Interviewer: The target is lipoprotein LppV from Nocardia.

Target sequence: MRRMLTRMAFAVMTFMALTACGSRLDDPGAPASADEIAQAEAHMRALPSVHDSEAQLAAVIRQVADAVETAAPALEWQTTANRALGTLGCPSPYLETDGVSMTTDTLRSPTPINDDEWPSVITIARDTAAQHGMTSLTVRADSPGRHDVVLSSPHNGDKITIITHGAAVITGVTGCRFRAEDLQNPASK

Starting binder: VSEFEKKLSPEIQELVRRTKQALADLGLRPIGDDELKELVEYIIPKTVAAVQHILNDLIVKKMAAQ

In silico complex, binder last:
Amino acid sequence: MRRMLTRMAFAVMTFMALTACGSRLDDPGAPASADEIAQAEAHMRALPSVHDSEAQLAAVIRQVADAVETAAPALEWQTTANRALGTLGCPSPYLETDGVSMTTDTLRSPTPINDDEWPSVITIARDTAAQHGMTSLTVRADSPGRHDVVLSSPHNGDKITIITHGAAVITGVTGCRFRAEDLQNPASK
Amino acid sequence: VSEFEKKLSPEIQELVRRTKQALADLGLRPIGDDELKELVEYIIPKTVAAVQHILNDLIVKKMAAQ
């Protein structure tokens, strides 16, 4: 009997995926339960607002940028105000809340990080970011002349992306947070 | 057009319209109110969130490529 209920729930998820018009679609999942939503909201209430979180993350990025110059002294970090998207939506269960995430400005160096420098740069970046809770590393590319990593917090979802290819960049995306007005009035939009 | 639909942004209203038309073109049943609410309040926001993160990644990768 429970196996039939599980299959029915799976069939509902497959139906929603088919409305996206694809032959092999990932299951989009179910909407979050009321308990999951309440836990997500309680978690975000223990964290700064999205704008305060962005400011804190931007400060960590500047600290990382400065620290890695020890291993790559030819870097020339330039701030680029790249906020074309503004706030970003969140994954479930935060999607079902008023939570949003936010990008930082991007630091860009026209001088890239060389392959010889990269092992030391990523060690310094990891150590610096870990002091601020970003202890997880994801390697998205690691080939000659191209490295792309994400340093992320398992606790608050903040992440720093470091890429070197023709140029080097450091940028951040906050985890899910309330806007300041939503911390004051959680039921209000 | 329901009262619920009228509260949506113009961009989301257009997406709902295109979805209704696509279902009609495929010969599928019309969207019921519960299906429309799930589409607008869950499926569309989830899809928009995913696209926003993909676009941010593309911008950042492009800045690193040049």

Designer: Every structure and effect here comes from prediction, without any lab measurement.

Interviewer: Rank p.Glu35Gln/p.Glu38Arg/p.Tyr42Asn against the parent sequence, our best so far. Which binds more strongly?

Designer: The parent, by a wide predicted margin. In helix 3, binder Tyr42 packs against target Ala30, Pro31, Leu95 and Glu96 and hydrogen-bonds to the Gly29 and Ala30 backbone, while neither glutamate has a lasting contact. Losing the ring plausibly matters, but the mutant cannot be placed reliably.

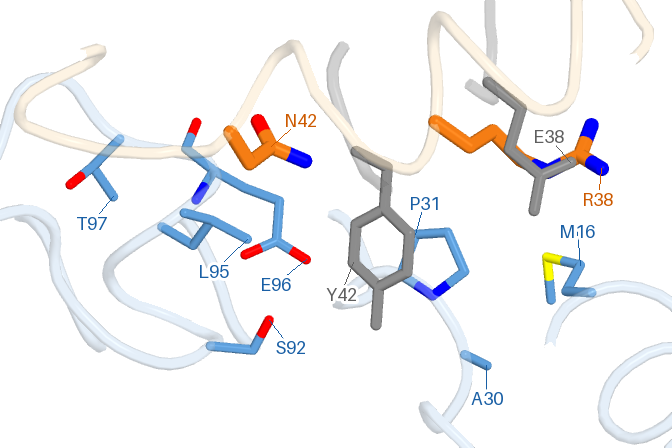
p.Tyr42Asn/p.Glu38Arg overlaid on the earlier pose near target Pro31 and Leu95, with old side chains gray, new ones orange and target residues blue. The close-ups each come from a single predicted structure, whose polar contacts are dashed; a bond that most other predictions lack is treated as absent in the text.

Interviewer: Does the binder bind better with p.Tyr42Val/p.Gln52His/p.Ile59His?

Designer: No, it is predicted to bind worse. Val42 only grazes target Leu95. In helix 4, His52 loses glutamine's hydrogen bond to the target's Gly89 backbone and most of its packing with Leu88. The binder shifts, and His59 meeting target Arg83 apparently cannot compensate.

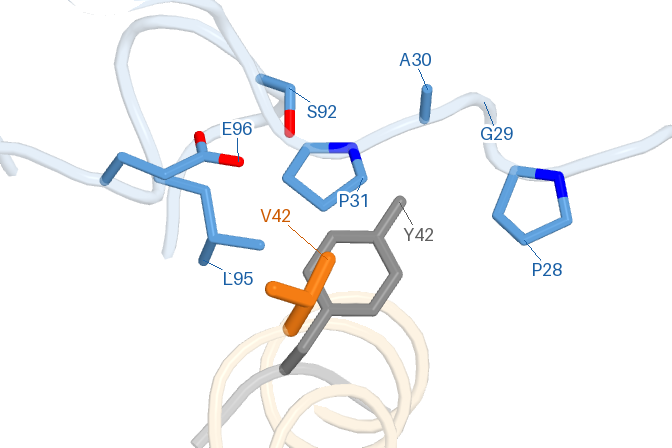
p.Tyr42Val near target Ala30, Pro31 and Leu95.

Interviewer: With p.Phe4His/p.Ala24Lys/p.Leu26Lys, would the complex be more or less stable?

Designer: More stable in the model, so this becomes the parent. These positions in helices 1 and 2 make no steady target contact before or after, so any effect seems indirect. Binder Asn56 gains a hydrogen bond to target Asn82 and Ile59 packs against target Leu85, while Tyr42 loses its Gly29 bond.

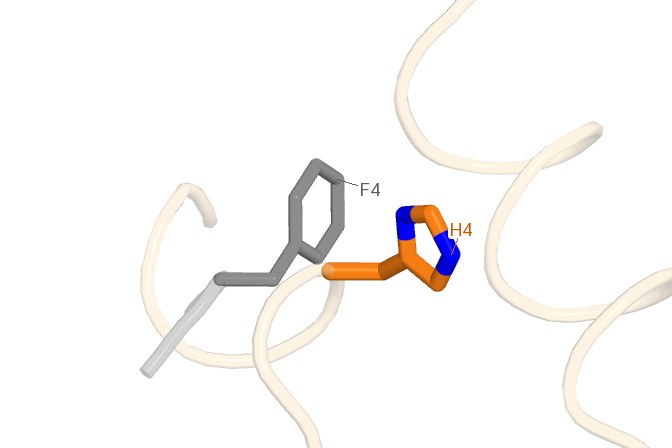
p.Phe4His, with no target residue close enough to draw.

Interviewer: Would p.Arg29Lys/p.Glu38Lys/p.Lys61Arg bind better or worse than the new parent?

Designer: Neither; predicted binding is about the same, and the parent stays. Binder position 29 remains out of contact, and Lys38 reaches target Pro31. Position 61 still faces a like charge, now target Arg146 instead of Arg140.

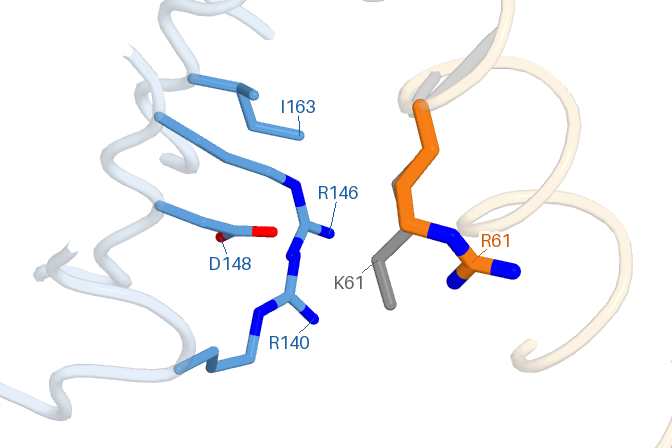
p.Lys61Arg near target Arg140 and Arg146.

Interviewer: How does p.Glu38Asp/p.Ala49Leu/p.Gln52Lys rank against the parent?

Designer: Far below it in predicted binding. Asp38 makes no contact. Leu49 extends from target Gly89 to Cys90, and Lys52 bonds to the Leu85 and Thr87 backbone instead of Gly89. The binder shifts, and its Lys46 loses a bond to target Pro28. Longer side chains may fit this target loop poorly.

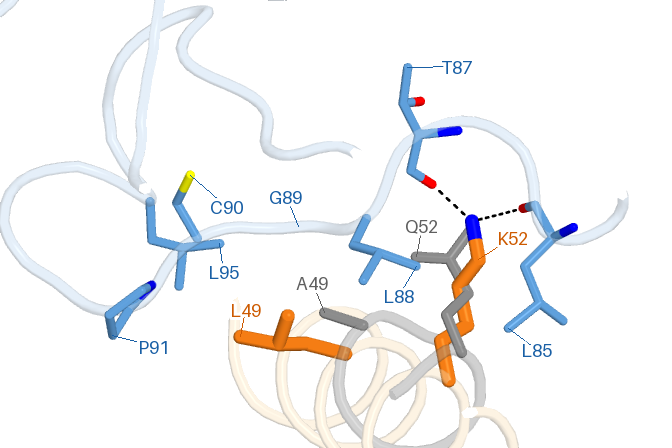
p.Gln52Lys/p.Ala49Leu beside target Leu85, Thr87, Gly89 and Cys90.

Interviewer: Does p.Glu38Val/p.Tyr42Met/p.Ala64Ile improve binding?

Designer: No, the prediction is far worse, with no dependable placement. Position 38 has no contact to lose, but methionine lacks Tyr42's ring and hydroxyl. Binder Ala64 nestles against target Ile163 and Val169, with backbone bonds to Gly166 and Ala167, where branched isoleucine might not fit.

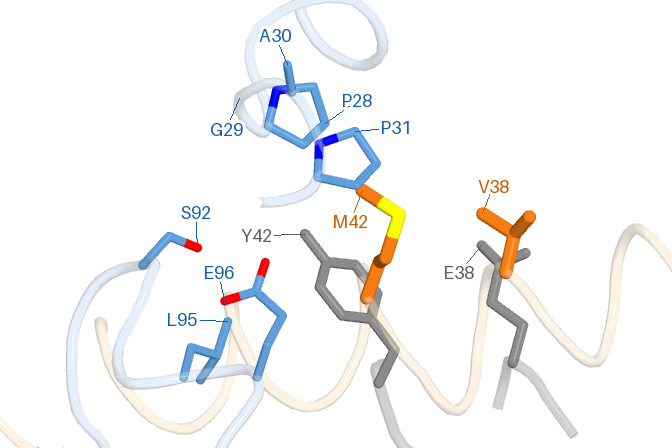
p.Tyr42Met/p.Glu38Val near target Ala30, Pro31 and Leu95.

Interviewer: Would p.Lys46Gly/p.Gln52Asn/p.His53Arg make the complex more or less stable?

Designer: Less stable, as modelled. Gly46, in a binder loop, loses the bond to target Pro28 and most contact with Leu95. Asn52, a carbon shorter than glutamine, loses its bond to target Gly89. Arg53 keeps histidine's Gly89 bond and adds one to target Ser101, but gives up packing against Leu88, and the binder moves.

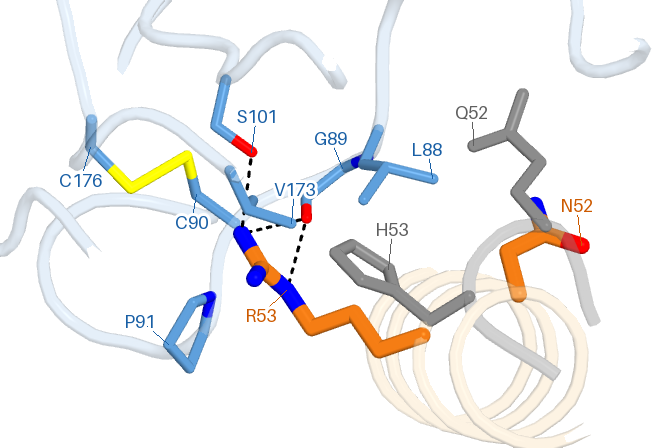
p.His53Arg/p.Gln52Asn near target Leu88, Gly89 and Ser101.

Interviewer: Would p.His53Phe/p.Leu55Asn/p.Val60Phe bind better or worse?

Designer: Far worse, by prediction, and its position is uncertain. Phenylalanine cannot supply His53's side-chain hydrogen bonding, and may be too large where binder Val60 rests on target Thr171. Leu55 only brushes target Leu85 in the parent. The causes cannot be separated.

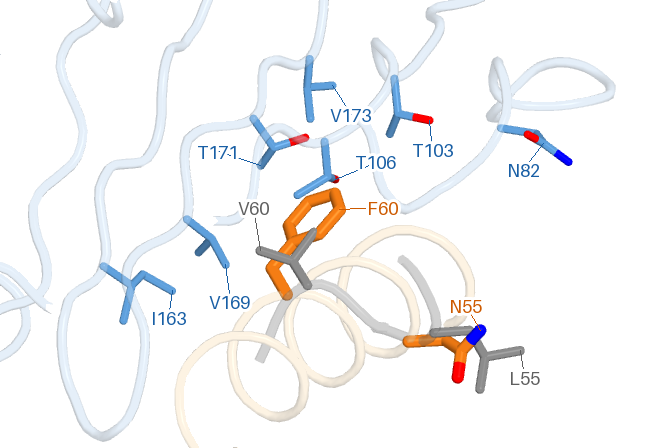
p.Val60Phe/p.Leu55Asn near target Asn82, Thr106 and Thr171.

Interviewer: Which binds more strongly, p.Ala49Tyr/p.Gln52Glu/p.Asp57Gly or the parent?

Designer: The parent is predicted to. Tyr49 spreads onto target Cys90 and Pro91, and Glu52 keeps glutamine's contacts, but Gly57 loses the salt bridge to target Arg140 and the binder shifts. Glycine may also loosen helix 4.

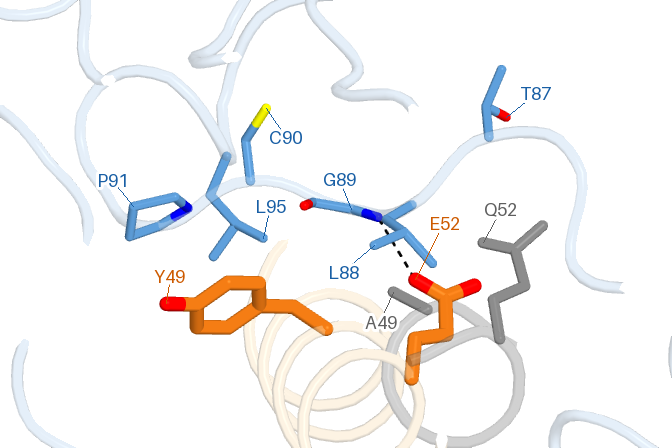
p.Gln52Glu/p.Ala49Tyr along target Leu88, Gly89, Cys90 and Pro91.

Interviewer: Is binding better with p.Asp25Glu/p.Glu38Ala/p.Pro45Asn?

Designer: No, it is computed to be about the same, so the parent stands. Binder positions 25 and 38 stay out of contact, and Asn45 touches target Leu95 less than proline does. Binder Tyr42 gains a bond to target Ser92, while Ile59 and Gln66 lose contacts.

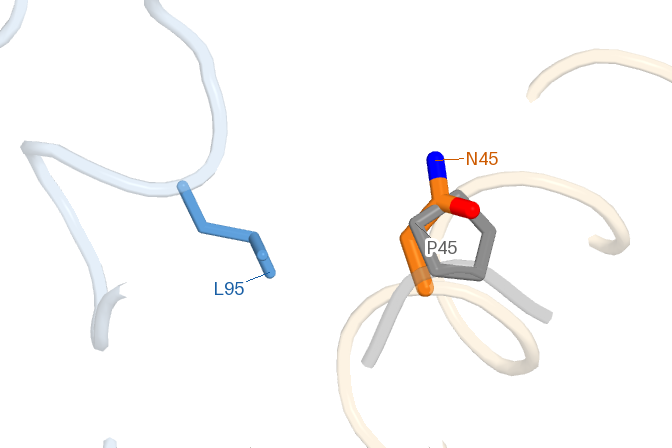
p.Pro45Asn beside target Leu95.

Interviewer: What would p.Lys46Leu/p.Asn56Trp/p.Ala64Tyr do to the complex's stability?

Designer: Lower it greatly, the model suggests. Leu46 keeps target Leu95 but loses the Pro28 bond. Trp56 trades its bond to target Asn82 for broad packing, including Leu88 and Val173. Tyr64 reaches target His165 but loses the Gly166 backbone bond. The binder shifts, perhaps displaced by the big rings.

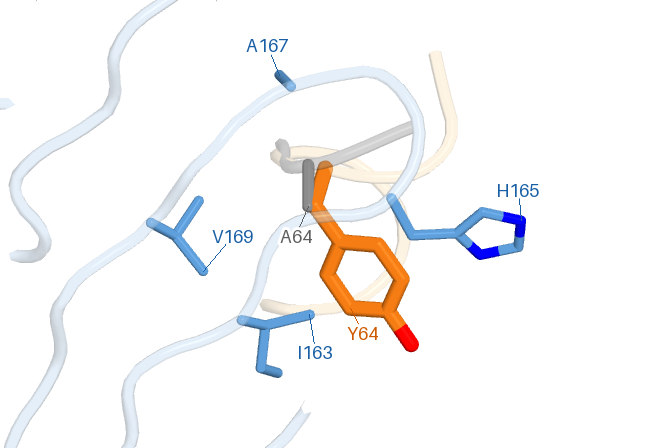
p.Ala64Tyr near target Ile163, His165, Ala167 and Val169.

Interviewer: Would p.Ile12Lys/p.Ile44Lys/p.Gln66Gly bind better or worse?

Designer: Far better, as predicted, making it the new parent. Neither new lysine has a steady target contact, and terminal Gly66 loses a backbone bond to target Arg108, so those contacts don't explain the gain. The binder repositions: its Lys26, Gln52 and Ala65 gain hydrogen bonds to the target backbone at Ala81, Thr87 and His165 respectively, while Tyr42 leaves its patch.

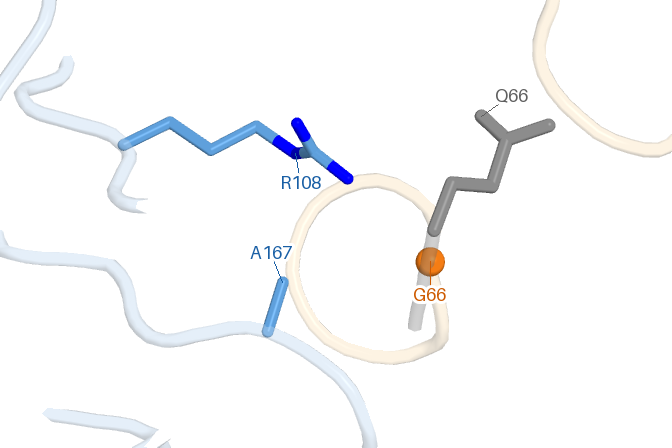
p.Gln66Gly near target Arg108 and Ala167.

Interviewer: Rank p.Leu15Lys/p.Thr47Phe/p.Leu55Ala against this parent.

Designer: The parent appears far stronger in the predictions. Phe47 loses threonine's packing against target Pro28, and positions 15 and 55 lose light touches on target Leu85. The binder shifts, breaking its bonds to target Ala81, Asn82 and Thr87. The leucines might also support its fold.

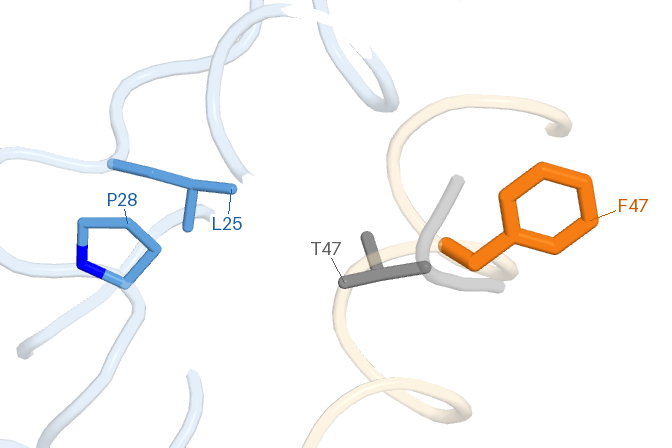
p.Thr47Phe near target Leu25 and Pro28.

Interviewer: Does it bind better with p.Tyr42Met/p.Lys46Arg/p.Gly66Pro?

Designer: No, modelled binding is about the same, and the parent remains. Tyr42 now has no steady contact, which may be why methionine is tolerated here. Arg46 skims target Ser23 and Asp26, and Pro66 packs against target His165 and Gly166. Binder Ala64 gains a backbone bond as Ala65 loses one.

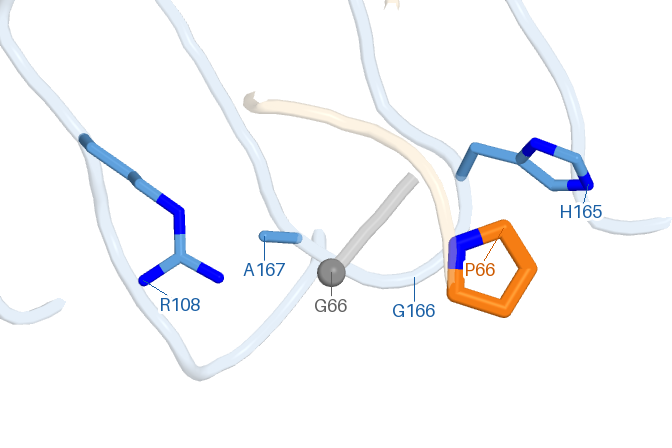
p.Gly66Pro near target His165 and Gly166.

Interviewer: With p.Ala22Met/p.Tyr42Trp/p.Lys61Ile, is the complex more or less stable?

Designer: Much less stable, by prediction. Ile61 removes a like charge near target Arg140 but only grazes Asp148 and Ile163. Met22 loses a faint touch on target Ala84, and Trp42 brushes target Val12. The binder shifts and loses its bonds to target Thr87 and His165, though no single edit clearly explains that.

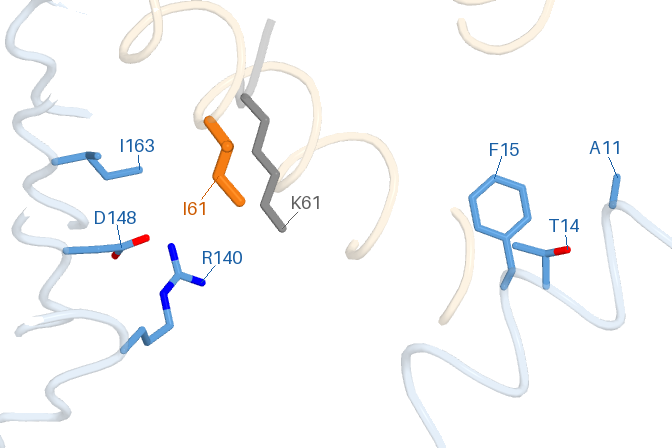
p.Lys61Ile near target Arg140, Asp148 and Ile163.

Interviewer: Would p.Gln52Thr/p.Leu58Glu/p.Ala65Gly bind better or worse?

Designer: It is expected to bind far worse, and no reliable arrangement emerges. Threonine is probably too short for Gln52's bonds to target Thr87 and Gly89. Glycine may loosen the helix end, where Ala65 bonds to target His165. Leu58 has no target contact to lose.

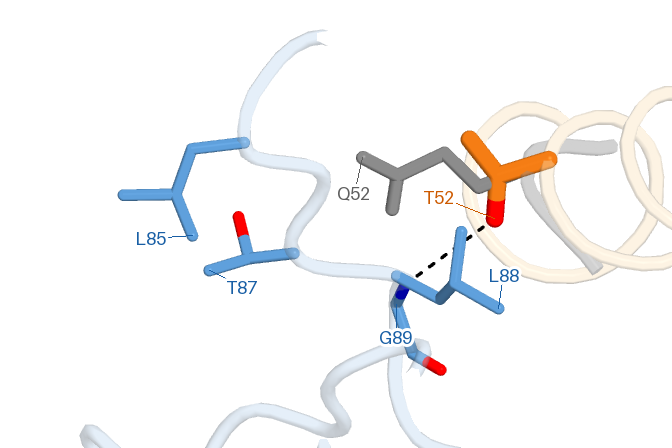
p.Gln52Thr beside target Thr87, Leu88 and Gly89.

Interviewer: Which is stronger, p.Asp25Ser/p.Lys26Leu/p.Lys61Arg or the parent?

Designer: The parent, by a large computed margin. Leucine cannot make Lys26's hydrogen bonds to target Thr80 and Ala81. Ser25 makes no contact, and Arg61 remains near target Arg140. The binder moves, also losing its bonds to target Asn82 and Thr87.

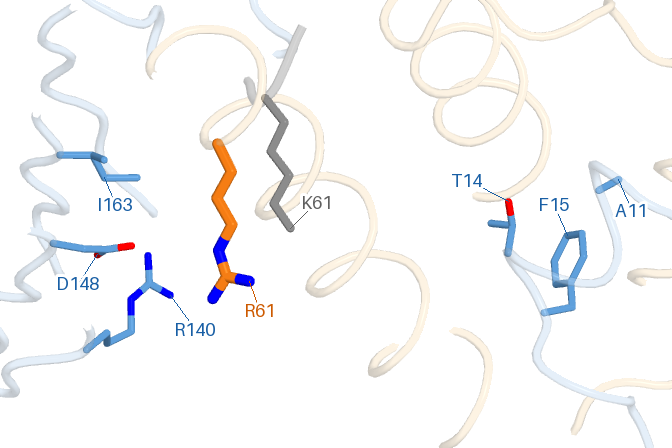
p.Lys61Arg near target Arg140 and Asp148.

Interviewer: Does p.Lys26Leu/p.Glu38Lys/p.Gly66Gln bind better?

Designer: No, far worse in the model. Lys38 makes no contact and Gln66 regains its backbone bond to target Arg108, but Leu26 again loses both bonds, and the shifted binder loses the one to target Thr87. Two mutants sharing this edit suggest Lys26 matters, though neither isolates it.

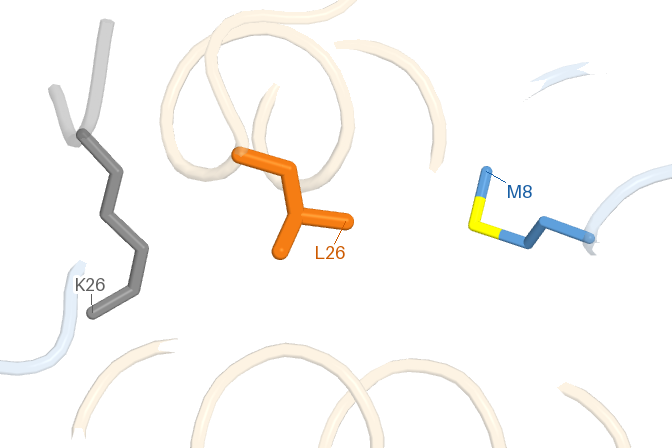
p.Lys26Leu near target Met8, with the old binder overlaid on the new pose.

Interviewer: Which design is best overall?

Designer: The one carrying p.Phe4His/p.Ile12Lys/p.Ala24Lys/p.Leu26Lys/p.Ile44Lys/p.Gln66Gly. It is predicted to bind far better than the start, with a confidently modelled interface.

Final binder: VSEHEKKLSPEKQELVRRTKQALKDKGLRPIGDDELKELVEYIKPKTVAAVQHILNDLIVKKMAAG

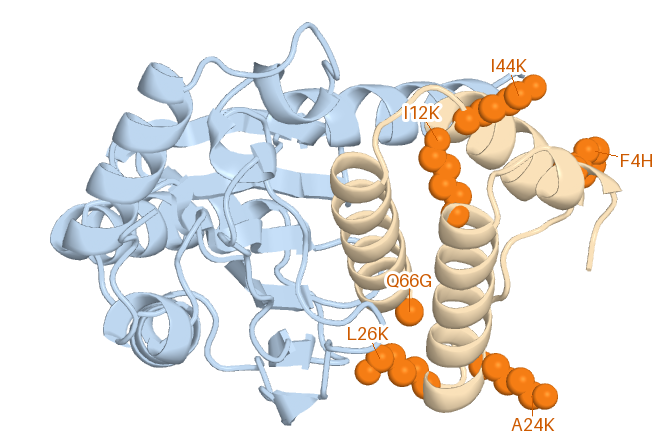
The final complex, with the target pale blue, the binder pale orange and side chains changed from the start as orange spheres.

Interviewer: What does this target want from a binder?

Designer: The predictions favor an interface carried by helix 4. Binder Gln52 and His53 pack against target Leu88 and hydrogen-bond to that loop's backbone, Asn56 bonds to target Asn82, and acidic Asp57 pairs with target Arg140. Compact nonpolar Ala49, Val60 and Ala64 sit close against the target, while the backbone of binder residues 63 to 65 bonds near its Arg108 and His165 to Ala167. From helix 2, Lys26 donates bonds to target Thr80 and Ala81.

Because edits always come in groups, the cautions are inferences: avoid bulk at binder positions 49, 56, 60 and 64, shortening Gln52, removing Asp57's charge or making position 26 nonpolar. Extra contacts alone do not bring better predicted binding.